Editing a helical minibinder against MraZ

This site on the bacterial transcriptional regulator MraZ posed a mixed chemical problem: a binder had to cover leucine, valine and phenylalanine side chains while accommodating both positive and negative charges beside them.

Target sequence: MLIGEFRHNLDPKGRITIPSKFRDDLSVFVMTKGLDNCLFLYPKDQWEKIEDKLKELPMTNKAVRSFVRTFFSGAVDCVLDKQGRVLIAENLRDYASLEDKCVIIGLSNRAEVWSEDNWNKYNEEEALSYEELAEKMSELGI

Starting 91-residue binder: GDEEKIERLEELEQERIEEMLKALDKELEEIERRGGSGMSRRERREEKKELAWKYMLEILEEMEVMEEMKEAIRRRMRRRRRRRRRRRRRR

Predicted structure:
Amino acid sequence: MLIGEFRHNLDPKGRITIPSKFRDDLSVFVMTKGLDNCLFLYPKDQWEKIEDKLKELPMTNKAVRSFVRTFFSGAVDCVLDKQGRVLIAENLRDYASLEDKCVIIGLSNRAEVWSEDNWNKYNEEEALSYEELAEKMSELGI
Amino acid sequence: GDEEKIERLEELEQERIEEMLKALDKELEEIERRGGSGMSRRERREEKKELAWKYMLEILEEMEVMEEMKEAIRRRMRRRRRRRRRRRRRR
């Protein structure tokens, strides 16, 4: 199950160790650019659901066609090596600013890879604490 | 009932996706209009690709949220049918 936060370093070849807890779900997976300059790792079955949803989009729209082409061409099929590592392509490392210290988190249906700096910045600037979430929910009448 | 709630969620999902695609189209047009001010053709293409990619991920997240909501309703419907079948067996 994809749950938790783990810290690993990128090796000199651009590989990162996938946490052992995640390896059953991520033995074969798809790596993509994520939101907020991180990478998304989708288990194969979750990726297949995404593919099915994309087929429902109106392909008569030029932007949708361009979008679908970019999405599939920018996604990378990945298989873990015997040591539980995956190579992250240079363009994906550049997108997510991955140089050394990385954080890998589980979000149930996917995992995410962040640089440590970007993860810390996200938590300082964007993330809401439990108390802040409770206040926001109260303001909305929840 | 619950079947109507699922249909309403499907309608909302379609409406939200259409709105997001229209917003994407508008932003892509704006990038083209601004493209003469020191931005190369390659830079415009890369900006458009990055924008489309971010909208795609947001659309997929919206679709995932809606599917989880629909599935929660479907699970409730299955539980109600099981309770009705057990009550009928006791007659």
């Amino acid at each position: 199950m994809l749950i938790g936060e783990f810290r690993h370093n990128l090796d000199p070849k651009g590989r990162i160790t996938i946490p052992s807890k995640f390896r059953d779900d991520l033995s074969v997976f798809v790596m993509t650019k994520g939101l907020d300059n991180c990478l998304f790792l989708y288990p194969k079955d979750q990726w297949e659901k995404i593919e099915d949803k994309l087929k429902e989009l109106p392909m008569t729209n030029k932007a949708v066609r361009s979008f679908v082409r970019t999405f599939f061409s920018g996604a990378v099929d990945c298989v873990l090596d015997k040591q539980g590592r995956v190579l992250i392509a240079e363009n994906l490392r550049d997108y997510a600013s991955l140089e050394d210290k990385c954080v890998i988190i589980g979000l149930s249906n996917r995992a995410e890879v962040w640089s440590e700096d970007n993860w810390n910045k996200y938590n300082e600037e964007e993330a809401l604490s439990y108390e802040e979430l409770a206040e926001k929910m109260s303001e909305l009448g929840i | 009932g619950d079947e109507e709630k699922i249909e309403r969620l499907e309608e909302l999902e379609q409406e939200r996706i259409e709105e997001m695609l229209k917003a994407l189209d508008k932003e892509l047009e704006e990038i083209e209009r601004r493209g003469g001010s020191g931005m190369s053709r390659r830079e415009r293409r890369e900006e458009k690709k990055e924008l489309a990619w971010k909208y795609m991920l947001e659309i997929l997240e919206e679709m995932e949220v809606m599917e989880e909501m629909k599935e929660a309703i479907r699970r409730r419907m299955r539980r109600r049918r099981r309770r009705r079948r057990r009550r009928r067996r006791r007659r």

All structures and binding effects here were computed rather than measured, and may be mistaken. Each variant was compared with the parent sequence, meaning the best design up to that point. Target residues are labelled as such; all others belong to the binder.

1. The first variant combined Ile17 to Thr, Lys54 to Leu and Glu61 to Ala. Ile17 had grazed target Leu57, Lys54 had grazed target Leu35, and Glu61 had formed a salt bridge with target Arg110. The set was predicted to be neutral and was dropped. Leu54 packed against target Leu35 while Ala61 lost the bridge, so either the changes cancelled or neither mattered much.

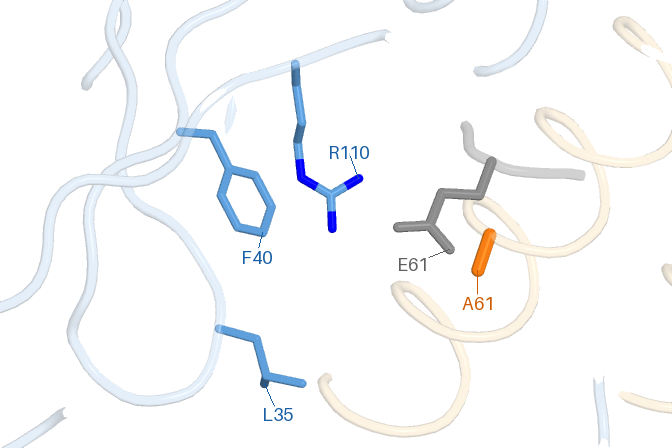
Glu61 to Ala near target Leu35, Phe40 and Arg110, with the old side chain gray, the new one orange and target residues blue. Each close-up shows one of several predicted models, with close polar atoms joined by dashes; the text follows the consensus of the predictions, so the two can differ.

2. Leu21 to Phe came with Glu50 to Lys. Leu21, in helix 1, had rested against target Pro58 and Val64; Glu50 had no steady partner. Predicted affinity decreased, and the binder could not be placed reliably. The ring may have suited that spot less well than leucine.

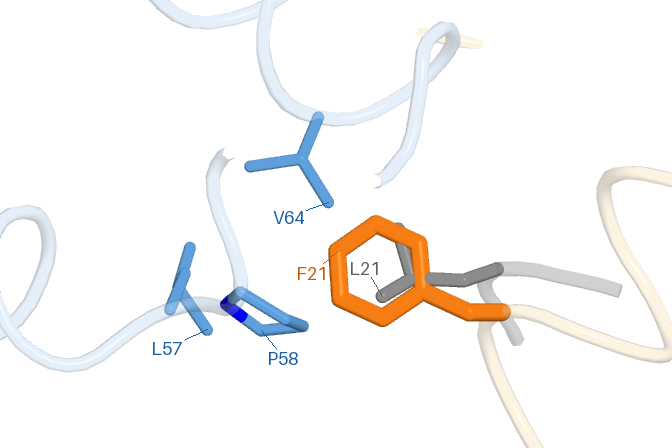
Leu21 to Phe beside target Leu57, Pro58 and Val64.

3. Asp25 to Glu and Glu64 to Lys altered residues hydrogen-bonded to target Asn61 and Asn109, respectively. The pair was predicted to be deleterious. Without a dependable pose, the lengthened acid and the reversed charge were both possible causes.

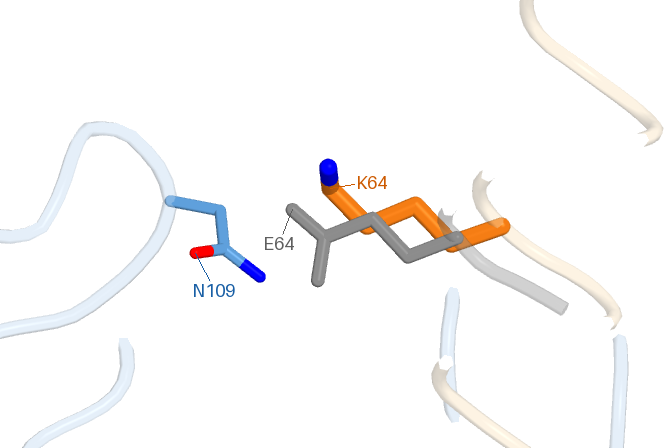
Glu64 to Lys beside target Asn109.

4. Next came Glu13 to Lys, Glu46 to Lys and Ala52 to Ile. Glu13 had brushed target Lys53, Ala52 had brushed target Phe67, and Glu46 had no stable contact. Predicted affinity increased, making this the parent sequence. Lys13 formed a salt bridge with target Glu56, and Ile52 covered target Ala63 and Phe67, while Lys46 stayed unengaged. Charge pairing and extra nonpolar burial could each have helped.

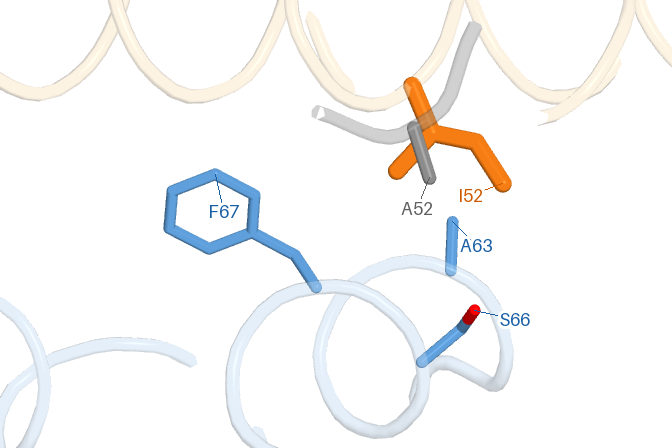
Ala52 to Ile near target Ala63, Ser66 and Phe67.

5. This variant carried Leu28 to Ile, Ile52 to Val and Glu61 to Pro. Leu28 had grazed target Ala63, Ile52 had covered target Ala63 and Phe67, and Glu61 had paired with target Arg110. Predicted affinity decreased sharply, and no reliable pose emerged. Proline lacks a backbone hydrogen-bond donor, so disruption of helix 2 was a likely, though unisolated, cause.

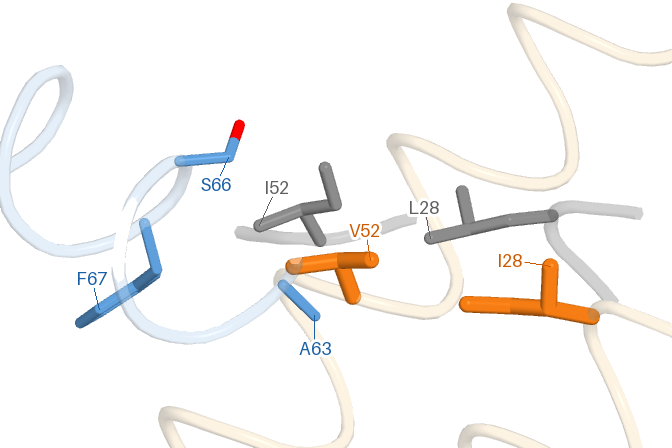
Ile52 to Val and Leu28 to Ile near target Ala63, Ser66 and Phe67.

6. Met56 to Ile was paired with Glu64 to Lys. Met56 had lain against target Val64 and Phe67, and Glu64 by now formed a salt bridge with target Lys53. The predicted effect was neutral, and the parent sequence stood. Ile56 kept both contacts, and Lys64 leaned on target Lys53 and Asn109. This tolerance of Lys64 cast suspicion on the Asp25 edit in variant 3.

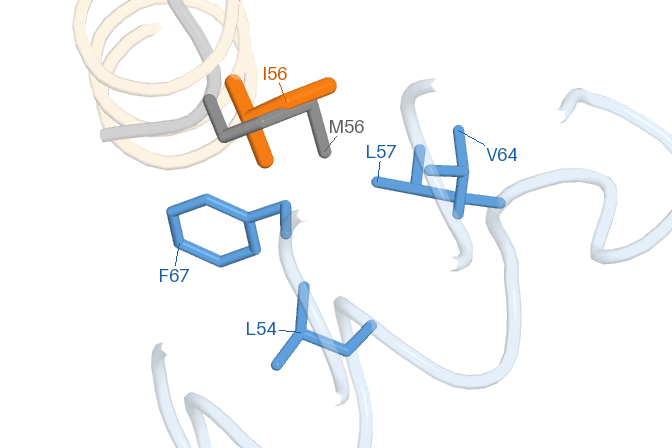
Met56 to Ile among target Leu54, Leu57, Val64 and Phe67.

7. Met56 to Gly removed the side chain lying on target Val64 and Phe67, and Val65 to Ile changed a position without steady contact. The pair was predicted to be beneficial and was carried forward. Gly56 scarcely reached target Phe67, but Ile52 gained target Ser66, and Leu60 traded target Lys53 for target Phe71. Removing bulk may have let neighboring residues seat better, despite glycine's usual cost to a helix.

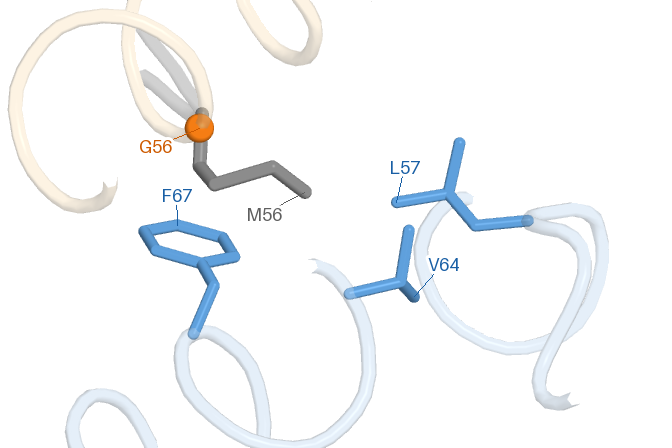
Met56 to Gly near target Leu57, Val64 and Phe67.

8. Leu12 to Phe accompanied Glu61 to Asp. Leu12 had no steady partner, and Glu61 now only grazed target Arg110. Predicted affinity was about unchanged, so neither edit was kept. Phe12 found no partner, while Asp61 formed a salt bridge with target Arg110, which again seemed to be worth little.

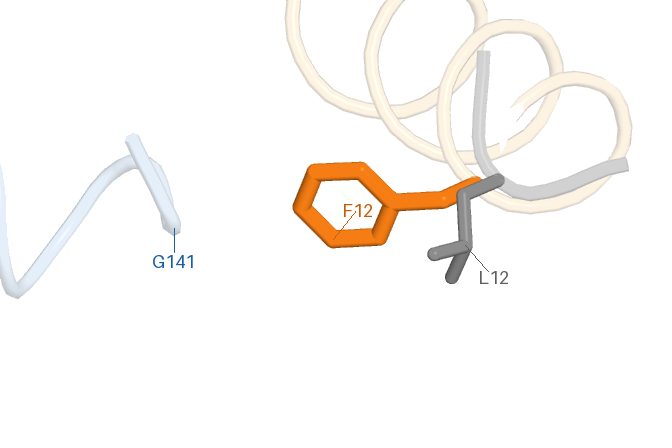
Leu12 to Phe, shown with target Gly141.

9. Ile17 to Val, Glu61 to Met and Met63 to Ala came together. Ile17 had packed against target Leu57, Glu61 had grazed target Arg110, and Met63 had spanned target Lys53, Glu56 and Leu57. The combination was predicted to be deleterious. Met61 reached target Phe40, but Val17 and Ala63 made only glancing contacts, and Leu24 and Asp25 lost theirs. The shorter side chains probably gave up useful packing.

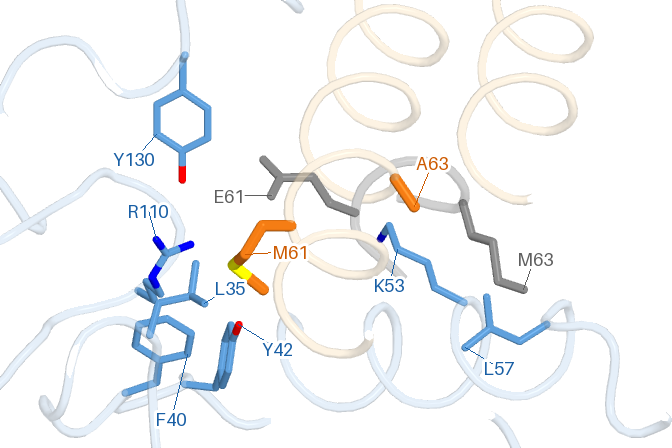
Glu61 to Met and Met63 to Ala, with target residues including Phe40, Lys53, Leu57 and Arg110.

10. The edits were Lys13 to Arg, Leu24 to Lys and Gly56 to Phe. Lys13 had paired with target Glu56, Leu24 had covered target Ala63, and Gly56 had brushed target Phe67. A large decrease in predicted affinity followed, with no trustworthy pose. Crowding at position 56 and charge at a nonpolar contact were both plausible reasons.

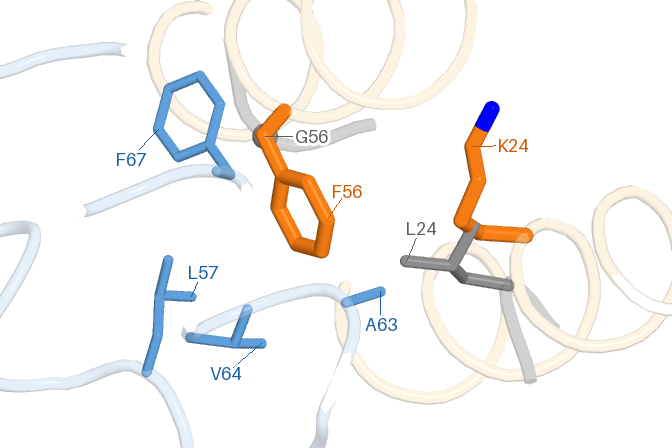
Gly56 to Phe and Leu24 to Lys near target Leu57, Ala63, Val64 and Phe67.

11. Leu28 to Ile was tried with Leu57 to Ala. Leu28 had skimmed target Ala63, while the binder's Leu57 had contacted target Gly34, Leu35, Phe40, Phe67 and Phe71. Predicted affinity decreased. Ile28 behaved as before, but Ala57 retained only target Leu35, pointing to lost hydrophobic burial against the aromatic rings.

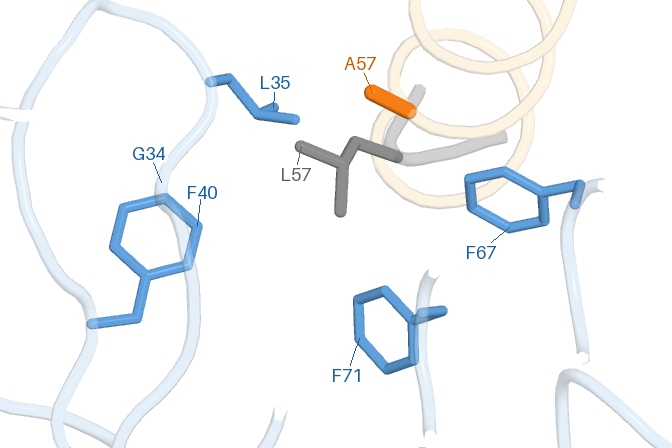
Leu57 to Ala among target Gly34, Leu35, Phe40, Phe67 and Phe71.

12. Lys13 to Asn replaced the partner of target Glu56, and Glu64 to Arg replaced a residue resting on target Lys53. This was predicted to be neutral and was not retained. Asn13 lost the salt bridge; Arg64 hydrogen-bonded to target Asn109 but approached the like-charged target Arg110. Gains and losses may have balanced.

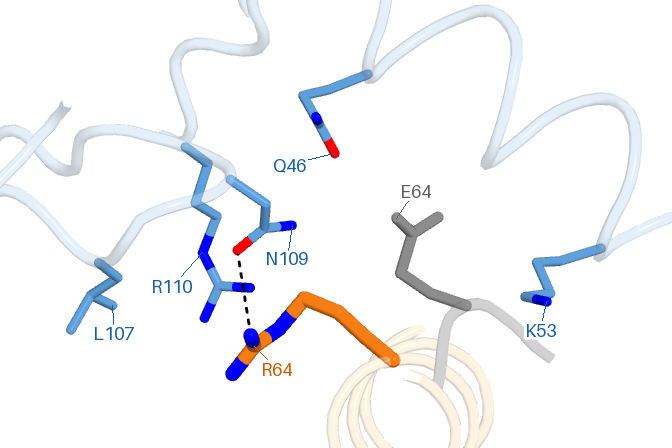
Glu64 to Arg, with target residues including Lys53, Asn109 and Arg110.

13. Ile17 to Leu and Leu21 to Ala both fell in helix 1, where Ile17 had met target Leu57 and Leu21 had covered target Pro58 and Val64. They were predicted to be strongly deleterious. Leu17 had no steady contact, and Ala21 merely brushed target Asn61, suggesting that this helix had lost its nonpolar hold on the loop.

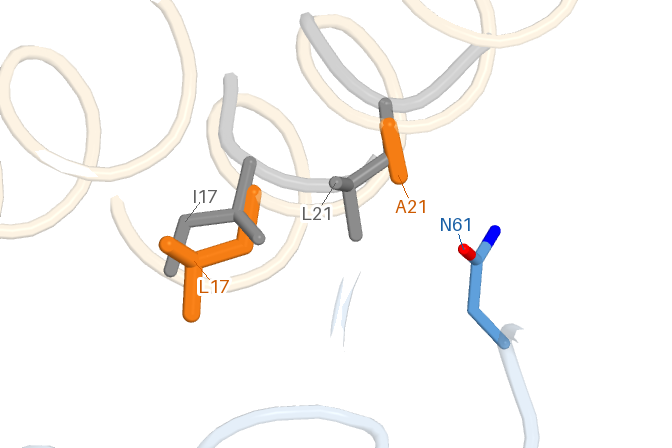
Leu21 to Ala and Ile17 to Leu, shown with target Asn61 and with the old binder overlaid on the new pose.

14. Lys13 to His, Ile52 to Glu and Glu61 to Met followed. Lys13 had paired with target Glu56, Ile52 had covered target Ala63, Ser66 and Phe67, and Glu61 had grazed target Arg110. Predicted affinity decreased. His13 lost the bridge and Met61 reached target Phe40. Glu52 hydrogen-bonded to target Ser66 but left target Phe67, probably a poor trade, since partly burying a carboxylate is costly.

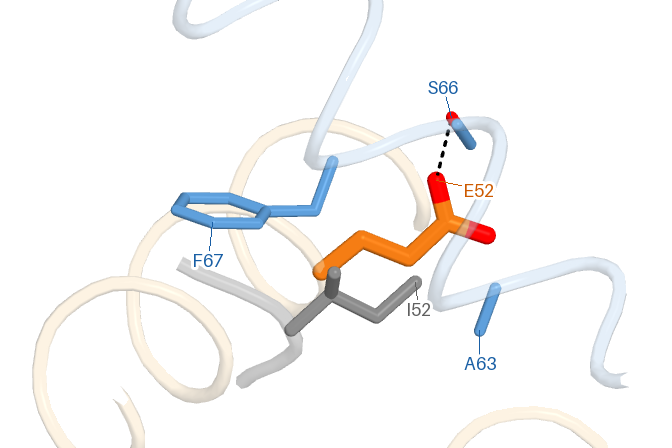
Ile52 to Glu beside target Ala63, Ser66 and Phe67.

15. Lys54 to Arg and Glu67 to Asp both preserved charge. Lys54 had skimmed target Leu35, and Glu67 had no steady contact in the parent sequence. Predicted affinity increased, and both edits were kept. Arg54 packed against target Leu35, while Asp67 formed a salt bridge with target Lys53 despite lying near the acidic target Glu56. Either new contact could have explained the gain.

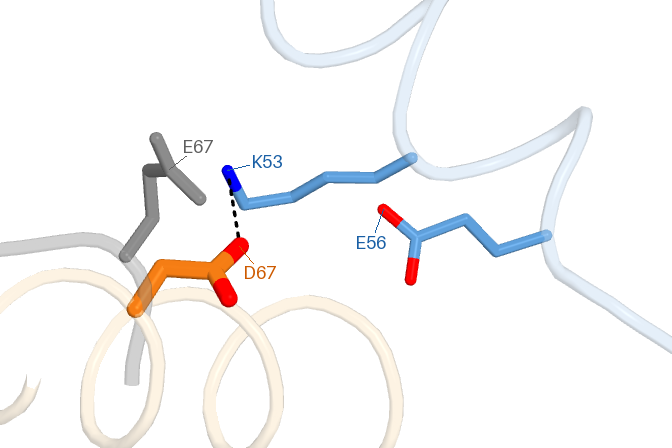
Glu67 to Asp near target Lys53 and Glu56.

16. Asp25 to Phe, Leu57 to Phe and Met63 to Phe arrived together. Asp25 had hydrogen-bonded to target Asn61, Leu57 had sat against target Gly34, Leu35, Phe67 and Phe71, and Met63 had spanned target Lys53, Glu56 and Leu57. The variant was predicted to be severely deleterious. Its pose was too uncertain to explain why, though crowding or the missing hydrogen bond seemed plausible.

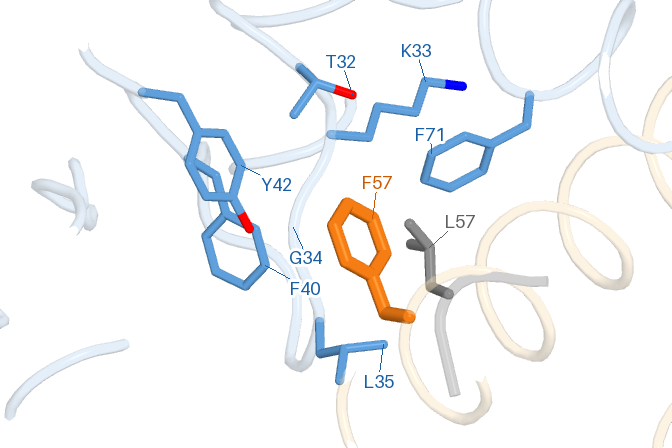
Leu57 to Phe, with target residues including Gly34, Leu35, Phe40 and Phe71.

17. Leu21 to Phe returned, this time with Glu61 to Lys. Leu21 had covered target Pro58 and Val64, and Glu61 had grazed target Arg110. Predicted affinity decreased. Lys61 reached target Leu35 and other contacts appeared, but Phe21 kept only target Val64. Together with variant 2, this suggested that a ring fitted poorly there.

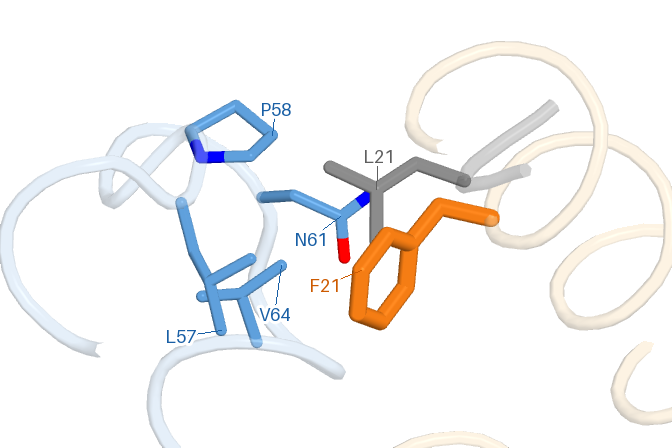
Leu21 to Phe near target Leu57, Pro58, Asn61 and Val64.

18. Leu21 to Ile changed the same contact with target Pro58 and Val64, while Glu62 to Ala changed a residue with no steady partner. The pair was predicted to be neutral and was not adopted. Ile21 kept both contacts, although Ile17 slipped off target Leu57. A similarly sized aliphatic side chain apparently sufficed.

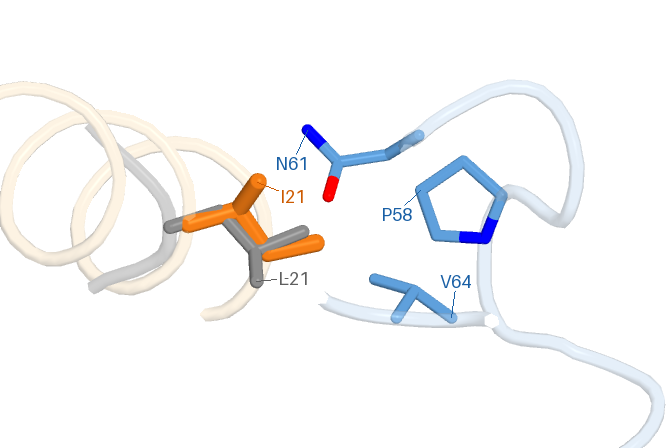
Leu21 to Ile beside target Pro58, Asn61 and Val64.

The best design was variant 15, predicted to be far better than the start and modelled with a confident interface. It carried Glu13 to Lys, Glu46 to Lys, Ala52 to Ile, Lys54 to Arg, Met56 to Gly, Val65 to Ile and Glu67 to Asp.

Final sequence: GDEEKIERLEELKQERIEEMLKALDKELEEIERRGGSGMSRRERRKEKKELIWRYGLEILEEMEIMDEMKEAIRRRMRRRRRRRRRRRRRR

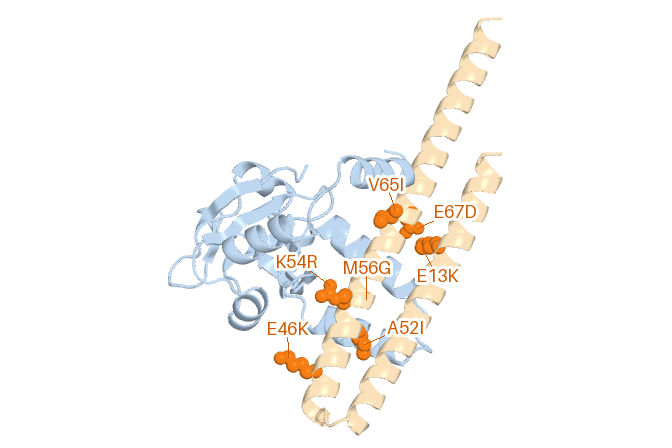
The final complex, with the target pale blue, the binder pale orange and side chains that differ from the start as orange spheres.

Because edits always came in groups, preferences at single positions remained inferences. The predictions favored a hydrophobic face on helix 2, with Ile52, Trp53, Leu57 and Leu60 covering the patch around target Phe67 and Phe71, and little bulk at position 56. On helix 1 they favored Leu or Ile at 21 against target Pro58 and Val64, Leu24 on target Ala63, and the short Asp25 hydrogen-bonded to target Asn61.

Around the edge, the favored design placed Arg54 on target Leu35, and Met63 and Asp67 by target Lys53. Salt bridges from positions 13, 61 and 64 appeared more negotiable. The predictions disfavored variants with alanine at 21, 57 or 63, charge at 24 or 52, proline within helix 2, or phenylalanine at 21, 25, 56, 57 or 63.